Q: A phenylalanine stands out on a strand of the target, a plasmid stabilization system protein from Flavobacteriales, with the helices of a minibinder gathered around its ring.

The target is MDFSYKFLPTSEKDIEEATKYYADISVKVLKNFNKQLDLAIDRIITNPYFQKRHRNVRAFTVKKFPYIIFYEISEDEKMIYILSVFCTHQNPEKYP

The starting binder is MGWMEENVLKLTDEDIAEFYRMGREVAGEMFREARPDSEEDFQEVMERFADELVDMLQDFVDRVMAARQ

How are changes to this binder judged?

A: Each candidate is compared with the reference, the best design so far. All structures and shifts in binding are predictions, not measurements.

Q: What does R24W do in the binder's second helix?

A: It ranks lower. Arginine lies against target F86 and H89, hydrogen bonding to H89 and the C87 backbone. Tryptophan keeps F86 and C87 but loses H89, which suggests that the flexible, polar side chain bridges this spot better.

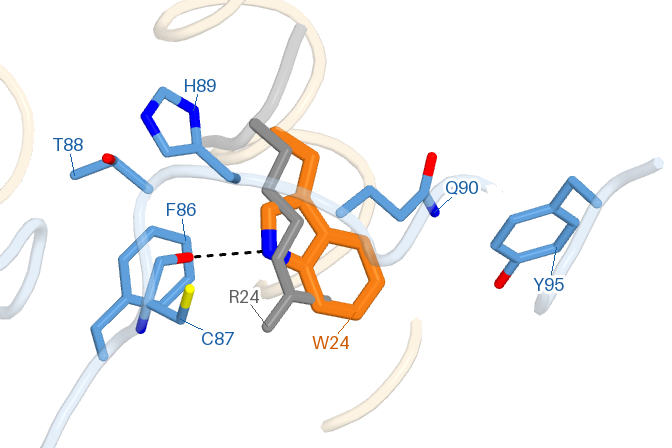
R24W is shown with the old side chain gray, the new one orange, and target residues including F86, C87 and H89 blue. Each close-up shows one of several predicted models, with close polar atoms joined by dashes; only those that persist from model to model count as bonds in the text.

Q: And F31Y, further along that helix?

A: This is predicted to impair binding. The ring leaves target Q90 for T88 and H89, hydrogen bonding to T88. Meanwhile binder R24 loses its bond to target C87, and binder F42 loses target Q90 and P92. Those losses may outweigh the new bond.

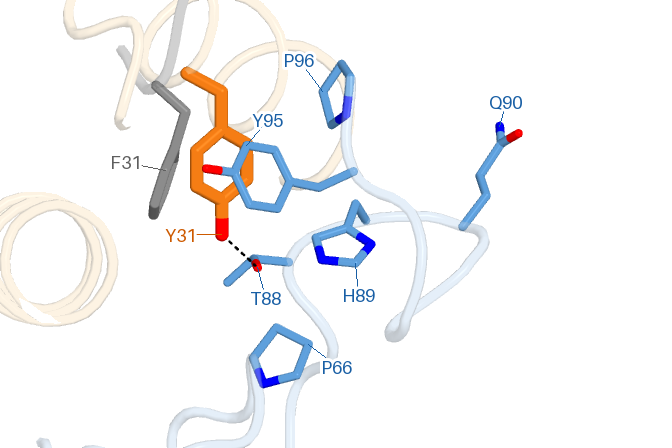
F31Y appears beside target T88, H89 and Q90.

Q: How about E5A in the first helix?

A: It is predicted to boost binding and becomes the reference. Glutamate sits near the negative charge of target E77. Alanine instead rests on target Y81, and its backbone hydrogen bonds to target E72. Relief of charge repulsion is a likely reason.

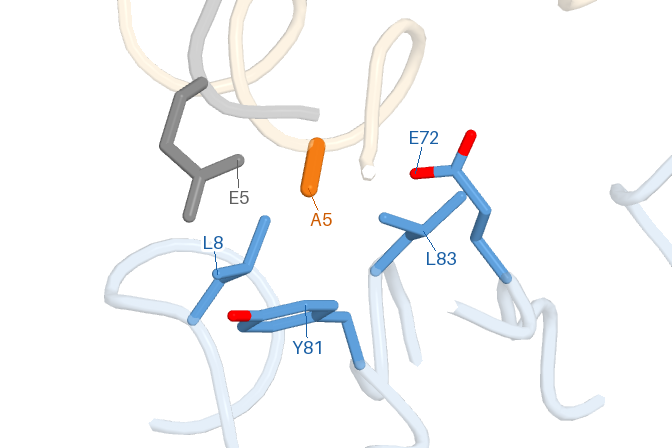
E5A is shown near target E72 and Y81, with the old binder laid onto the new pose.

Q: What if F42W and F49V come together in the third helix?

A: The candidate ranks higher, and both changes are carried forward. Tryptophan retains target Q90, N91 and P92, adds K64, F65 and P66, and hydrogen bonds to the Q90 backbone, which a phenylalanine ring cannot do. Valine gives up target F86 and only grazes I68 and T88. The larger ring may compensate for that, but neither change is tested alone.

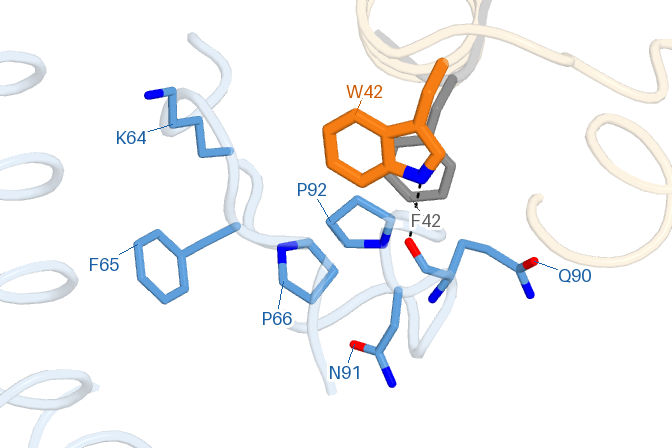
F42W is drawn among target K64, F65, P66, Q90, N91 and P92.

Q: How does D13L fare in the second helix?

A: It ranks about level, so the reference stays. Leucine settles against target K13, which aspartate hardly reaches, but that extra contact seems to count for little.

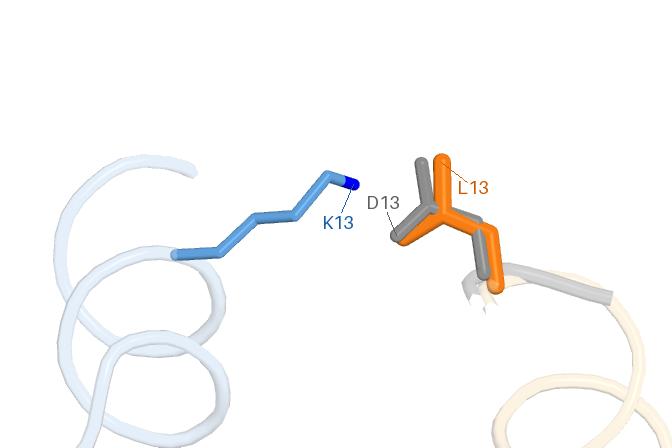
D13L appears next to target K13.

Q: What about L53S in the third helix?

A: Predicted binding hardly moves. Leucine touches target F70 and F86, while serine keeps only F70. Binder F19 also comes against target F70, perhaps offsetting the lost hydrophobic surface.

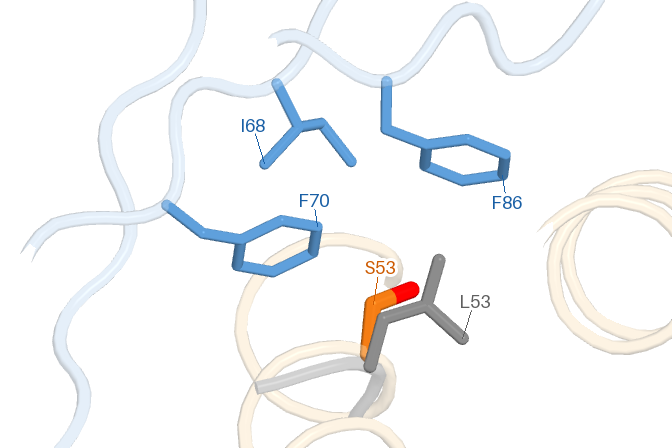
L53S is shown with target I68, F70 and F86.

Q: And L53A?

A: It also ties with the reference. Alanine likewise holds target F70 and loses F86, so leucine's bulk appears dispensable, although L53 stays.

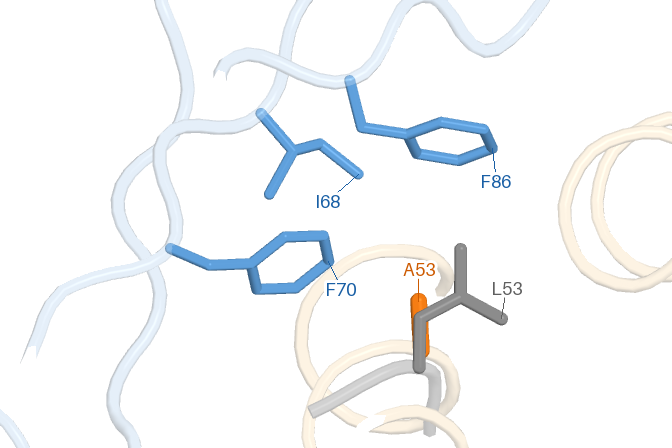
L53A is shown with target I68, F70 and F86.

Q: What happens next door with V54A?

A: The change is predicted to improve binding and joins the reference. Valine contacts target V57, R58, A59 and F70, whereas alanine contacts H54 and F70. Binder D51 and D55 trade their links to target Q51 and R53 for hydrogen bonds to H54. The smaller side chain plausibly makes room for that histidine.

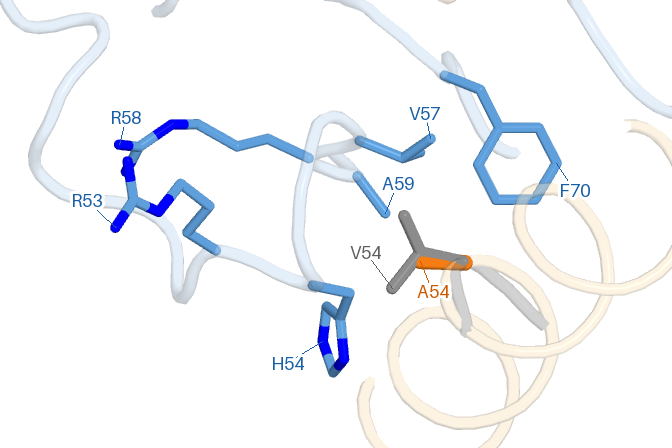
V54A is drawn among target R53, H54, V57, R58, A59 and F70.

Q: How does D59M compare, later in the third helix?

A: It ranks about the same. Aspartate forms a salt bridge with target R55, and methionine finds no lasting contact. Binder D62 also pairs with that arginine, which may cushion the loss.

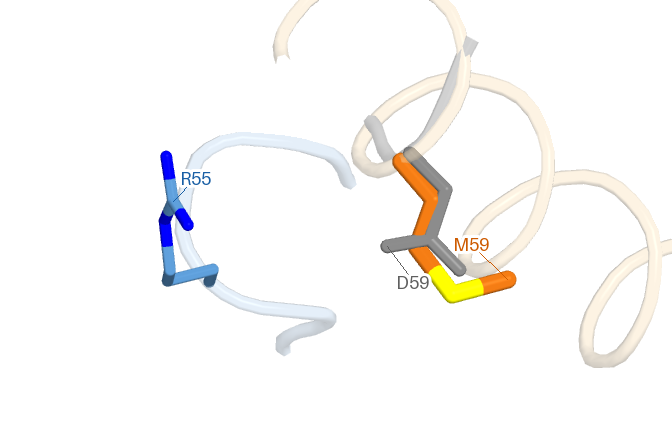
D59M appears beside target R55.

Q: And reversing the charge with D59K?

A: Predicted binding is again essentially unchanged, and D59 stays. Lysine loses the salt bridge without finding another partner, and some contacts of binder D51 and D55 with target H54 go too. This position seems tolerant even of a positive charge.

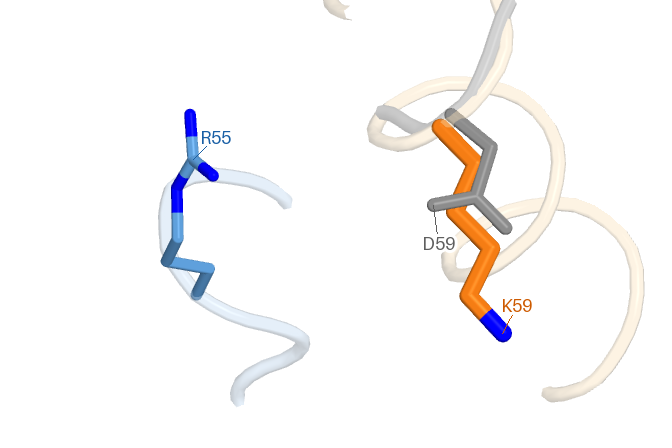
D59K appears beside target R55.

Q: What about D37K, in the loop before the third helix, together with V49I?

A: The pair ranks alongside the reference and is not kept. Lysine brushes target P96, where aspartate has no stable partner. Isoleucine sits more fully on target I68 than valine does, while binder M46 loses target T61.

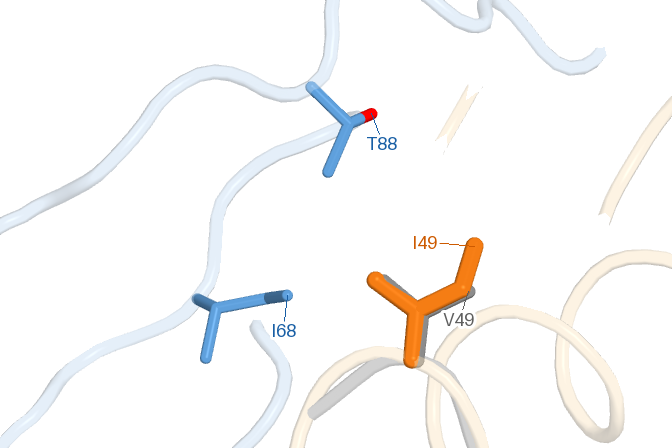
V49I is shown with target I68 and T88.

Q: What do M4L and A5I do in the first helix?

A: Together they are predicted to diminish binding. Leucine keeps methionine's contacts with target N56, V57, E72 and L83, but positions 3 and 4 of the binder lose their backbone hydrogen bonds to E72. Isoleucine adds side-chain contact with target E72, while binder V8 comes off target L8 and T10. Branched side chains may unseat this helix, though the blame cannot be divided.

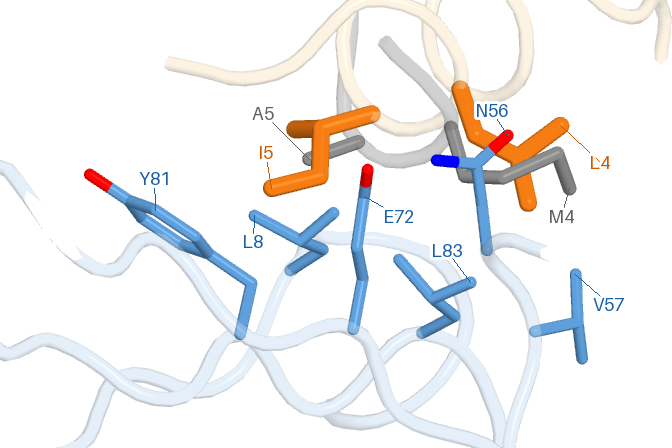
M4L and A5I are drawn among target L8, N56, V57, E72, Y81 and L83.

Q: And A5T alone?

A: The ranking barely shifts, so alanine stays. Threonine preserves the contacts with target L8, Y81 and E72 and adds a hydrogen bond to E72. Binder M4 no longer leans on that glutamate and binder V8 loses target T10, possibly cancelling the gain.

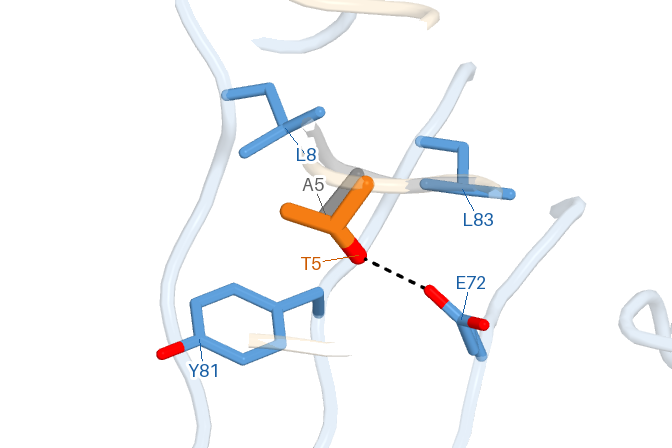
A5T appears with target L8, E72, Y81 and L83.

Q: How does M4K fare with L53V?

A: This candidate ranks lower. Lysine abandons methionine's patch on target N56, V57 and L83 and only skims E72, losing the backbone bond, while valine still reaches target F70 and F86. A charge may be ill suited to that partly hydrophobic patch, but M4K is not tested separately.

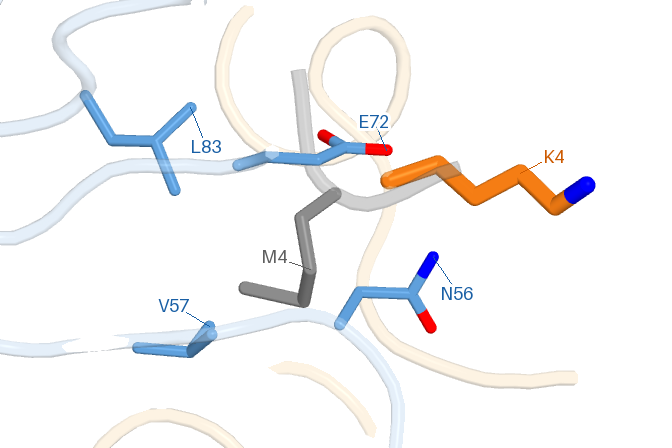
M4K is shown with target N56, V57, E72 and L83.

Q: What does D37K do by itself?

A: It leaves predicted binding about where it is. Lysine again makes only a glancing contact with target P96. This suggests that V49I is also roughly neutral in the earlier pair.

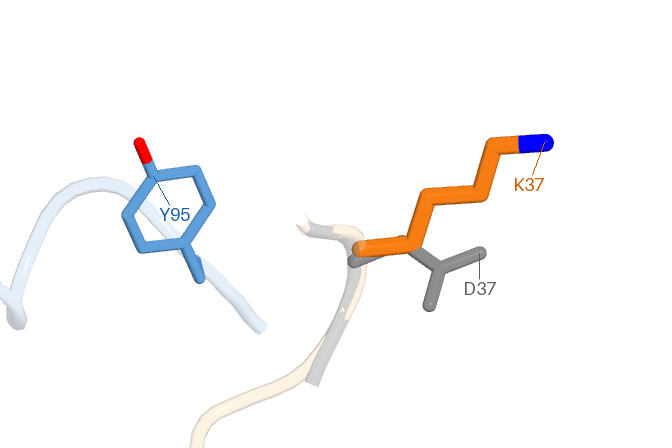
D37K is drawn with target Y95.

Q: And E47T in the third helix?

A: The two rank about equally. Glutamate and threonine both scarcely reach target T61, so there is probably little to gain or lose.

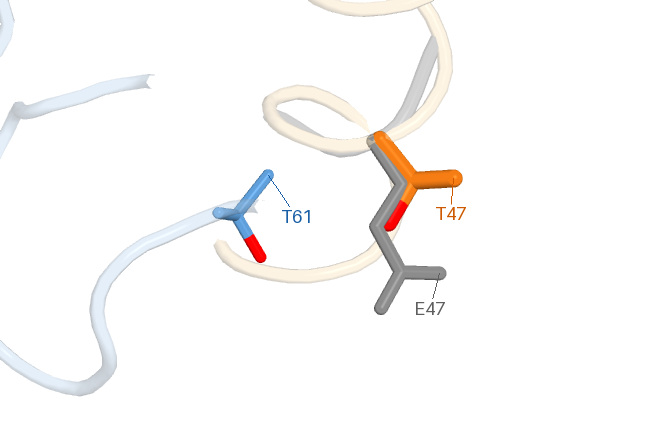
E47T appears beside target T61.

Q: What about V8A in the first helix?

A: No clear difference is predicted, and the reference stands. Valine covers target L8 and T10, whereas alanine just brushes L8, so this contact appears expendable.

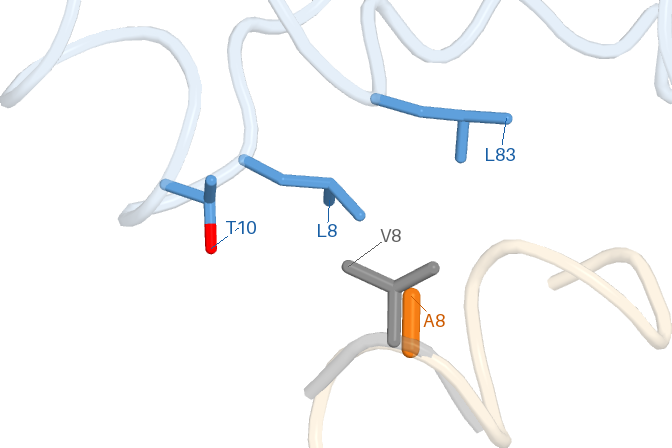
V8A is shown with target L8, T10 and L83.

Q: How do A50I and L57V fare together in the third helix?

A: They are predicted to impair binding severely. Isoleucine keeps alanine's contact with target I68 and adds T61, and valine, like leucine, touches target F70. Elsewhere, binder W42 loses target F65 and P66, and binder A27 loses target T88. Extra bulk might lever the helix away, and both new residues favor helices less, but their effects cannot be separated.

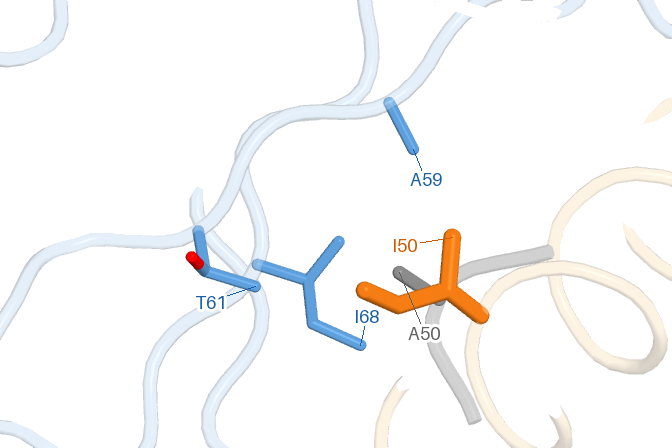
A50I is drawn among target A59, T61 and I68.

Q: Which design ranks highest overall?

A: The one carrying E5A, F42W, F49V and V54A, which ranks far above the start and has a confidently predicted interface. Its sequence is MGWMAENVLKLTDEDIAEFYRMGREVAGEMFREARPDSEEDWQEVMERVADELADMLQDFVDRVMAARQ

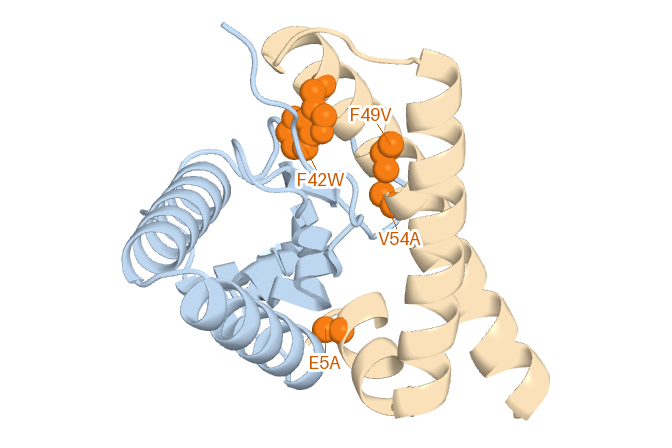
The whole final complex shows the target in pale blue and the binder in pale orange, with side chains that differ from the start as orange spheres.

Q: So what does this target want from a binder?

A: In the first helix, the predictions favor methionine at position 4 against target V57 and L83, a small uncharged residue at 5, and backbone hydrogen bonds to target E72. In the second, they favor arginine at 24 by target F86 and H89, and phenylalanine at 31 by target Q90. In the third, they favor alanine at 54 beside target H54, and tryptophan at 42 between the target loops bearing P66 and Q90, a gain seen together with valine at 49. Binder Y20, M46 and Q58 also line the modelled interface but are never varied.

Binder positions 8, 13, 37, 47, 53 and 59 tolerate the single changes tried. The predictions argue against a negative charge near target E77, tryptophan at 24, tyrosine at 31, and the pairings of M4L with A5I, M4K with L53V and, above all, A50I with L57V.